# Design review of a minibinder against an M48 family metallopeptidase

The site posed the problem of covering a largely greasy helical surface bordered by charged side chains and exposed backbone. A binder had to fit nonpolar groups against the middle without stranding polar groups at the rim. The target was an M48 family metallopeptidase from Moraxellaceae, possibly a single domain of it, and the binder was a helical protein of 68 residues. All structures and effects on binding described here were computed, and none was tested by experiment.

Target sequence: MPSLLSQWQPKVGKKAAAIRLRQMSSRWGSCNTLSEKITLNTHLASYPLGCLAYVLVHELCHLYHANHSANFWKSVENAMPDYKYWHDLLK

Starting binder: DEEKRLREIFIGLLSVVKKEGSKKDKREFLMILKEVVKNSFKKSKNERIKIIYRAMLSELEDELEDVQ

Here is the predicted structure of the unmutated complex.
Amino acid sequence: MPSLLSQWQPKVGKKAAAIRLRQMSSRWGSCNTLSEKITLNTHLASYPLGCLAYVLVHELCHLYHANHSANFWKSVENAMPDYKYWHDLLK
Amino acid sequence: DEEKRLREIFIGLLSVVKKEGSKKDKREFLMILKEVVKNSFKKSKNERIKIIYRAMLSELEDELEDVQ
Repeated sequence: MPSLLSQWQPKVGKKAAAIRLRQMSSRWGSCNTLSEKITLNTHLASYPLGCLAYVLVHELCHLYHANHSANFWKSVENAMPDYKYWHDLLK
Repeated sequence: DEEKRLREIFIGLLSVVKKEGSKKDKREFLMILKEVVKNSFKKSKNERIKIIYRAMLSELEDELEDVQ
């Protein structure tokens, strides 16, 4: 039986080389497509758990789609159908 | 429902911890998860949701002990 764990990972498909936590002034996260390292903003600690999950999924999807194309957003929605709710809380 | 979705999100995030390669990276991610859950517990006025957060905190504390 697949867990929620396996639902996110197979649907995004790619794994980050590392996930780092840093205080960031202008972004909730970043993805270095050369090193495949993802950085998450420590300020996410002040937001609901779903926001942390959404930012992680968002940055993981950049491993496949550098731009915010239609295919990028389809990948995000496939992994996390309710992503818009959490995205709106961060804006 | 909200309770089920909250548990699903937590389980998904814990899966990322298990895929981290180093104890330092696991501990760092567990610490932000713990901080998020603690802050959510403090803000919540729904007693059923607070029970879920408390269970999550207990699980996170067990996970942090294992990576020390």

In the starting model, the binder's first helix laid Ile9, Phe10 and Leu13 around target Leu49, while its second brought Ile32 and Val36 against target Ala45. At the rim, binder Arg5 formed a salt bridge with target Asp82, and binder Asn39 and Lys43 hydrogen-bonded to the target backbone. Each round applied one or more swaps to the incumbent, the best design up to that point.

Round 1. With F10Y+E28Q+V36F+V37A, predicted binding came out far weaker than for the incumbent. The variant could not be placed reliably on the target. Binder Phe10 and Val36 had both rested on target Leu49, with Val37 at its fringe, while Glu28 had grazed target Leu21 and Arg22. A new hydroxyl and a bulky ring near Leu49 may have spoiled the fit, but no single swap could be blamed.

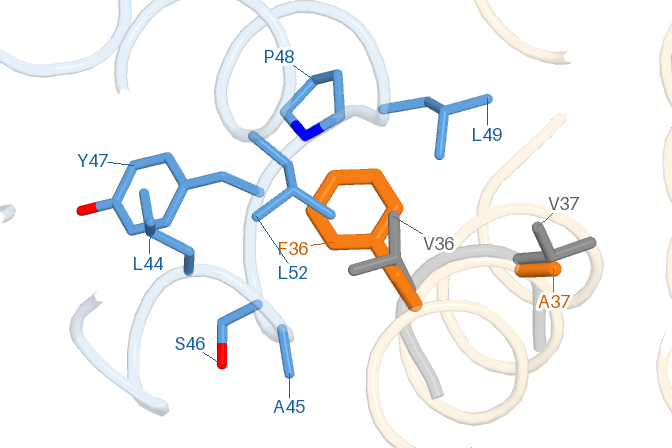
V36F and V37A overlaid on the incumbent's pose near target Ala45, Leu49 and Leu52, with old side chains in gray, new ones in orange and target residues in blue. Each close-up shows one of several predicted models, with close polar atoms joined by dashes; the discussion ignores those that don't recur across predictions.

Round 2. If E8D+I11F+E28H+F29H went ahead, the incumbent was expected to remain much the better binder. Again no dependable complex emerged. The original contacts were all light: binder Glu8 and Ile11 brushed target Leu4 and Leu5, Glu28 lay by target Leu21 and Arg22, and Phe29 by target Leu21, Leu40 and Leu56. Polar histidine may have suited those leucines poorly, though such faint contacts did not explain so large a loss.

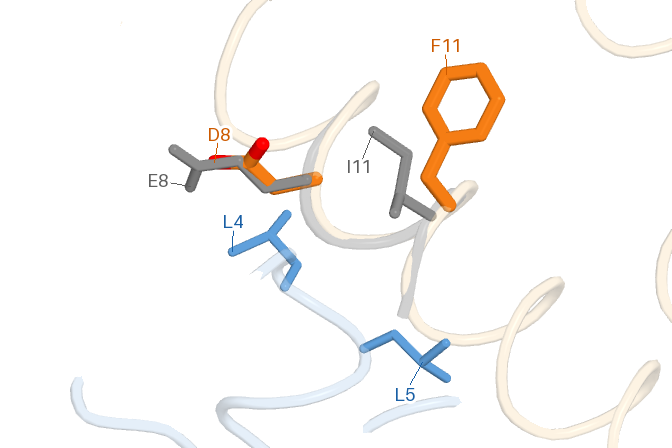
E8D and I11F overlaid on the incumbent's pose beside target Leu4 and Leu5.

Round 3. Taken as a set, E8V+L13Y+S15L+I32V was predicted to bind far less tightly than the incumbent. Its position on the target was uncertain. Binder Leu13 had nestled among target Trp8, Leu49, Leu52 and Ala53, and Ile32 against target Leu21, Thr42 and Ala45. Tyrosine could have crowded the first spot and valine underfilled the second. Binder Glu8 and Ser15 had made little or no contact, making their swaps less likely culprits.

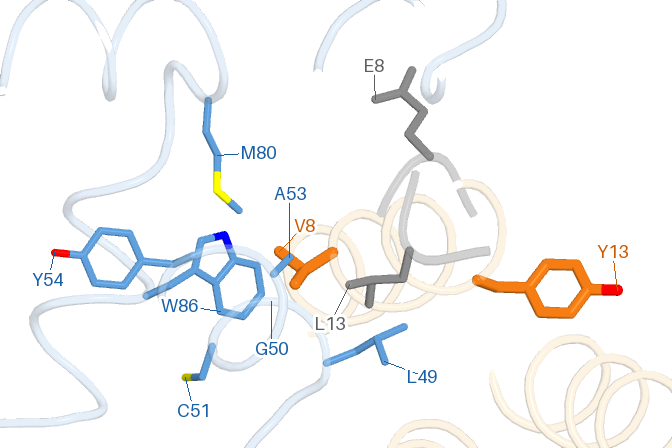
L13Y and E8V overlaid on the incumbent's pose, with target Leu49, Gly50, Ala53 and Trp86 among the residues drawn.

Round 4. Once E28N was introduced, the binder held the target more loosely in the model. On the binder's second helix, Glu28 had skimmed target Leu21 and Arg22, whereas the shorter, neutral asparagine only just reached Leu21. Losing a negative charge near the arginine was a plausible cause, although no salt bridge had been seen. Asparagine also tends to support a helix less well than glutamate.

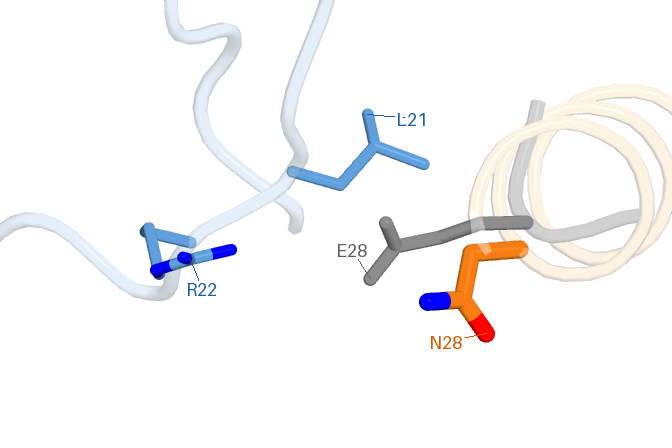
E28N beside target Leu21 and Arg22.

Round 5. The check on R5K returned a flat result for predicted affinity, and the incumbent stayed. Lysine kept the salt bridge that binder Arg5 had made with target Asp82, suggesting that either positive side chain could serve there. Elsewhere, target Leu52 exchanged its contact with binder Leu13 for one with binder Ile32.

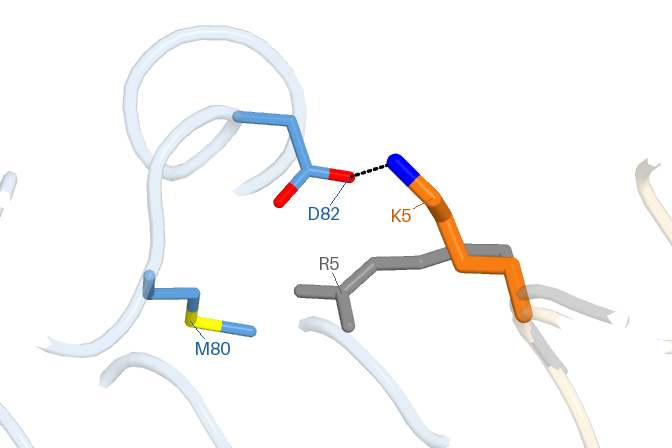
R5K near target Met80 and Asp82.

Round 6. Making F10M in this binder sent computed binding sharply down. Binder Phe10 had pressed against target Leu49, but methionine found no lasting partner, and binder Leu13 also slipped off target Leu52. A new hydrogen bond from binder Glu20 to the backbone of target Ile19 did not compensate. Both side chains are hydrophobic, so the rigid, flat ring probably supplied a shape that a flexible chain could not.

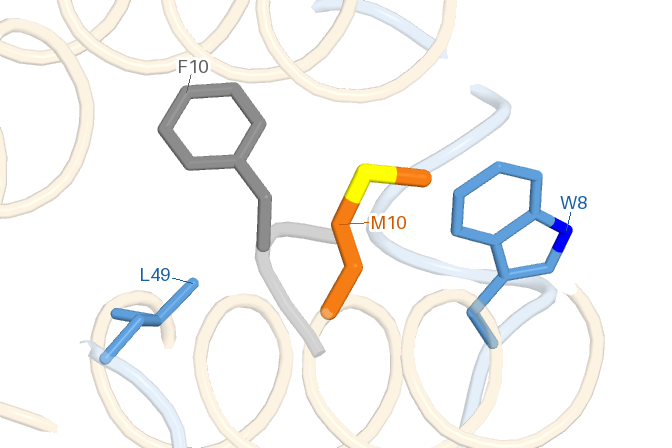
F10M near target Trp8 and Leu49.

Round 7. With L6I, modelled binding came out about equal to that of the incumbent, which was retained. Either isomer at this position on the binder's first helix only grazed target Leu49, so the branching seemed to matter little. Binder Ile9 picked up target Trp8 and binder Phe29 picked up target Leu40, with no evident benefit.

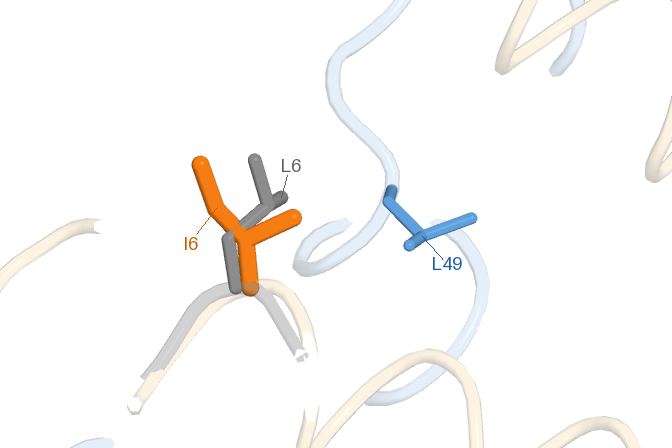
L6I beside target Leu49.

Round 8. If I32L went ahead, the incumbent was predicted to be outperformed, and the swap was carried forward. Leucine on the binder's second helix kept the contacts with target Leu21 and Ala45 but traded target Thr42 for Leu52. Moving the branch point away from the backbone apparently let it reach a more hydrophobic partner. Binder Phe29 also settled against target Leu40, though that contact had brought no gain in round 7.

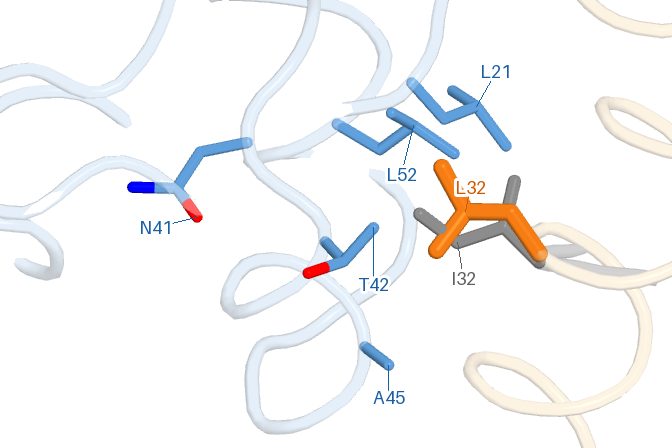
I32L among target Leu21, Thr42, Ala45 and Leu52.

Round 9. Taken alone, E20L looked likely to bind about as tightly as the incumbent in the model, and it was not kept. In the binder loop after the first helix, leucine leaned on target Ile19 just as glutamate had, so the contact seemed indifferent to charge. Binder Asp25 gained a contact with target Ala18 and a hydrogen bond to the Ile19 backbone, and binder Glu28 closed on target Leu21, all without a clear effect.

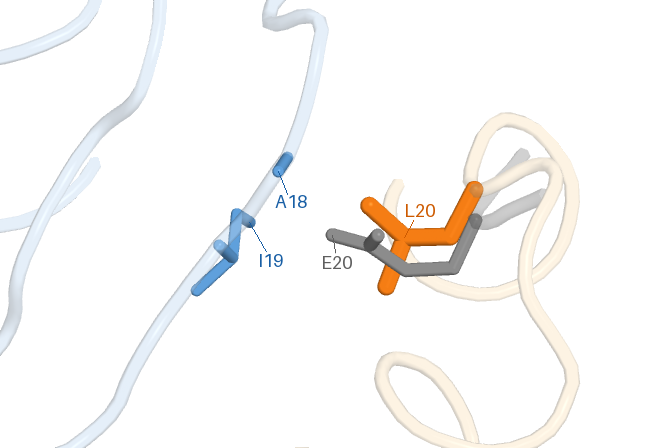
E20L beside target Ala18 and Ile19.

Round 10. Once D25E was in place, the binder was predicted to bind much as before, leaving the incumbent unchanged. Binder Asp25 had hovered near target Ala18 and Ile19, and the longer glutamate lay more fully against Ala18. Binder Glu28 and Met56 also met target Leu21 and Leu49, respectively. Extra reach with the same charge apparently offered little along this target strand.

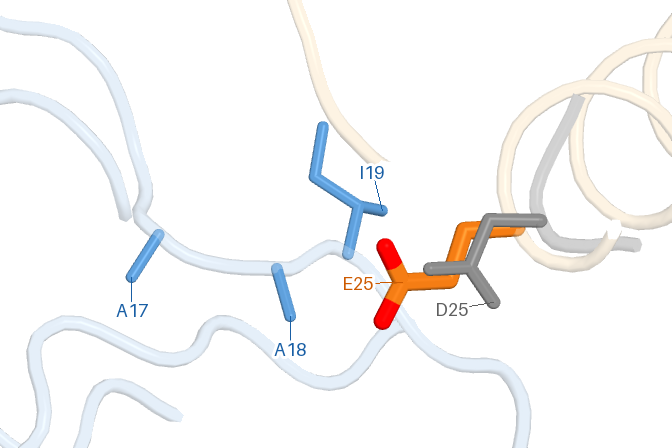
D25E beside target Ala17, Ala18 and Ile19.

Round 11. For K43R, the affinity estimate read level, and the swap was set aside. Arginine reproduced the hydrogen bond from binder Lys43 to the backbone of target Ser46, consistent with a backbone carbonyl accepting either donor. A salt bridge appeared between binder Asp25 and target Arg20 but did not shift the result.

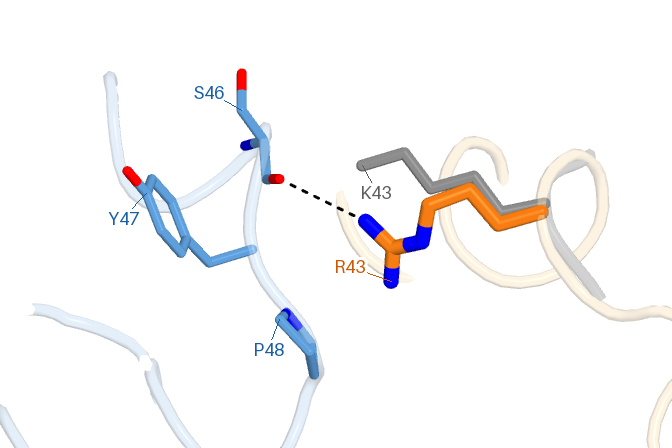
K43R near target Ser46, Tyr47 and Pro48.

Round 12. Making R5M+K19E+E20L+L32Y in the incumbent brought predicted binding down. Binder Met5 rested on target Asp82 and Trp86 but could not form the salt bridge. Binder Glu19 paired with target Lys15 in place of the old hydrogen bond to target Gln9, and Leu20 stayed on target Ile19. Binder Tyr32 added target Thr42 and hydrogen bonds to the backbone of target Asn41 and Ala45, yet binder Leu6 and Leu13 let go of target Leu49 and Leu52, respectively. The lost charge pair or displacement by the larger ring might have outweighed the gains, but neither was isolated.

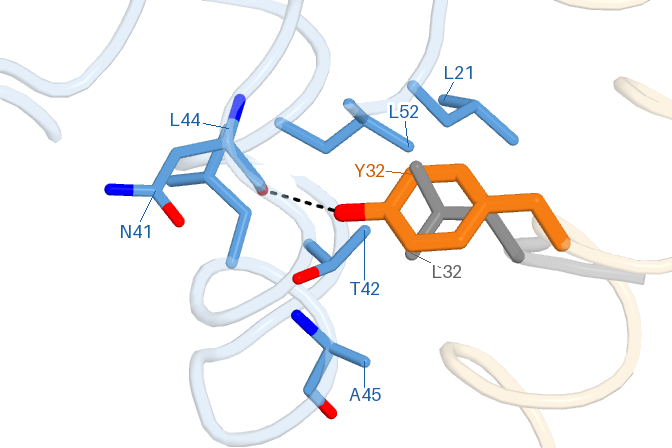
L32Y among target Leu21, Asn41, Thr42, Ala45 and Leu52.

Round 13. With L6Y+I9Y+I11H+D25V, computed binding came out roughly even, and the incumbent stood. Binder Tyr9 kept the isoleucine's partners, target Leu49, Gly50 and Trp86, spread to target Trp8, Ala53 and Met80, and hydrogen-bonded to target Asp82 and Trp86. However, binder Tyr6 held Leu49 more lightly than leucine had, while His11 and Val25 merely brushed target Leu5 and Ile19. Binder Phe10 lost Leu49 and Glu20 lost Ile19, so gains and losses may have cancelled.

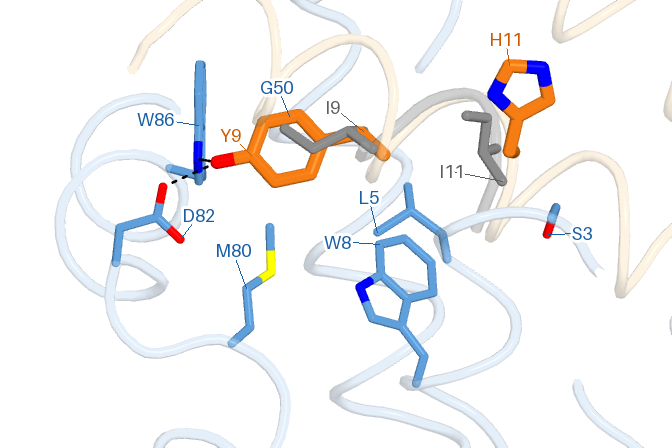
I9Y and I11H near target Leu5, Trp8, Met80, Asp82 and Trp86.

Round 14. If E20L+G21P+D25S+D66K went ahead, the model had the incumbent being surpassed, and all four swaps were adopted. Binder Leu20 remained on target Ile19, while Pro21 met target Ala17, where glycine had made no lasting contact. Binder Ser25 turned a glancing approach into a hydrogen bond with the Ile19 backbone, and Lys66, like the aspartate before it, stayed clear of the target. Binder Glu28 now lay against target Leu21 and bonded to its backbone, and Phe29 took over target Leu52 from Leu13. Proline may have stiffened the loop against the target strand. E20L alone had been neutral, but the credit could not be divided further.

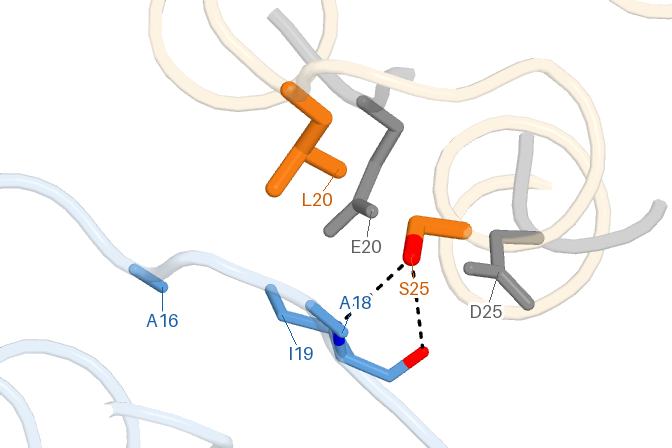
E20L and D25S beside target Ala16, Ala18 and Ile19.

Round 15. On its own, L33R was expected to bind far less tightly than the incumbent. No trustworthy arrangement of the complex was found. Binder Leu33 had only lightly touched target Leu49 and Leu52, but arginine would have brought a long, charged side chain up to that nonpolar patch. The cost of burying it, or disruption of the binder's own core, could have accounted for the loss.

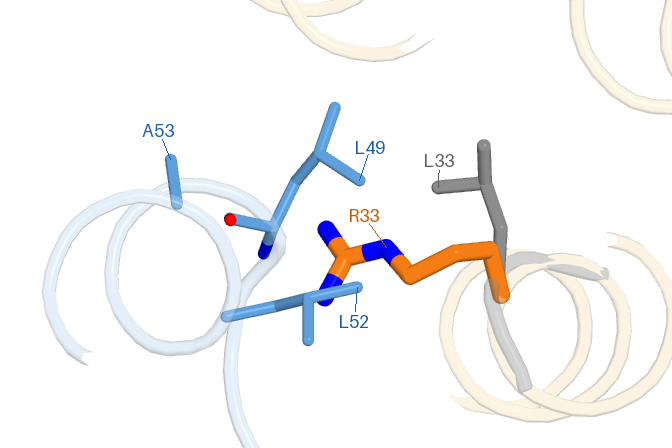
L33R overlaid on the incumbent's pose near target Leu49, Leu52 and Ala53.

Round 16. Once L6D+E8R+S25L+F29L was introduced, the modelled binder gripped the target more loosely. Binder Phe29 had spanned target Ile19, Leu40, Leu52 and Leu56, whereas leucine only skimmed target Leu21 and Leu40. Binder Leu25 could not replace the serine's hydrogen bond, Asp6 withdrew from target Leu49, and Arg8 kept the contact with target Leu4. The salt bridge to target Asp82, the contact with target Ala17 and the bond to the target Leu21 backbone also disappeared. Several losses probably contributed.

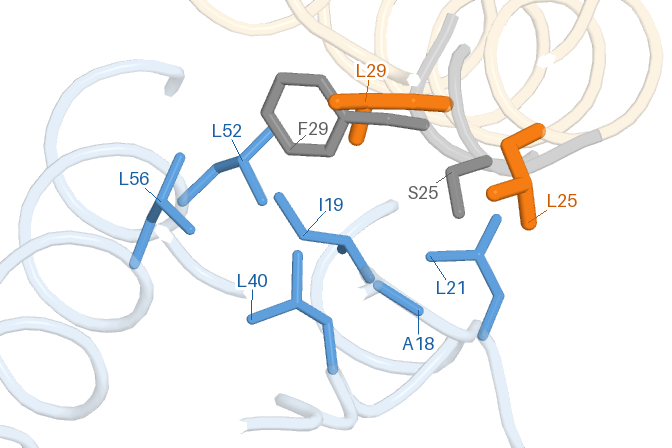
F29L and S25L near target Ile19, Leu21, Leu40, Leu52 and Leu56.

The best design overall was that of round 14, carrying E20L+G21P+D25S+I32L+D66K. It was predicted to bind more tightly than the starting binder, and its interface was modelled with confidence.

Final binder: DEEKRLREIFIGLLSVVKKLPSKKSKREFLMLLKEVVKNSFKKSKNERIKIIYRAMLSELEDELEKVQ

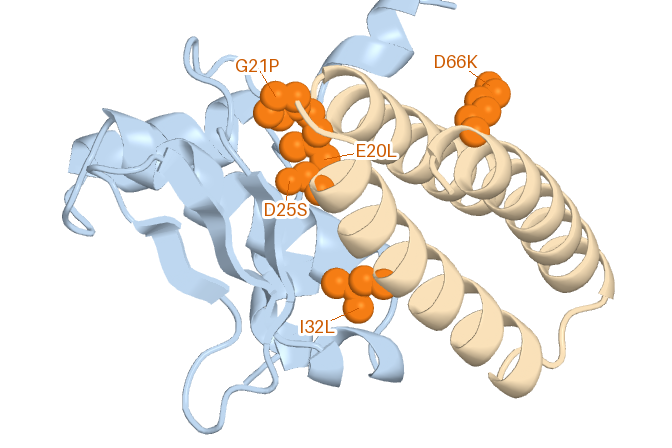
The whole final complex, with the target in pale blue, the binder in pale orange and side chains that differ from the start as orange spheres.

The predictions favored a close hydrophobic fit around target Leu49 and Leu52. Single swaps supported phenylalanine over methionine at binder position 10, leucine over isoleucine at 32 and leucine over arginine at 33. Binder Ile9, Leu13, Phe29 and Val36 completed that surface, although they were changed only in combinations.

At the rim, the predictions favored glutamate over asparagine at binder position 28, and accepted either lysine or arginine at 5 and 43, facing target Asp82 and the Ser46 backbone. Along the target stretch from Ala17 to Leu21, they favored the set containing binder Leu20, Pro21 and Ser25, which combined nonpolar contact with hydrogen bonds to the backbone. They argued against putting charge beside the central leucines, giving up the ring at binder position 10 and, less certainly, shrinking binder Phe29. Added contacts were a poor guide by themselves, especially when the existing fit around target Leu49 loosened.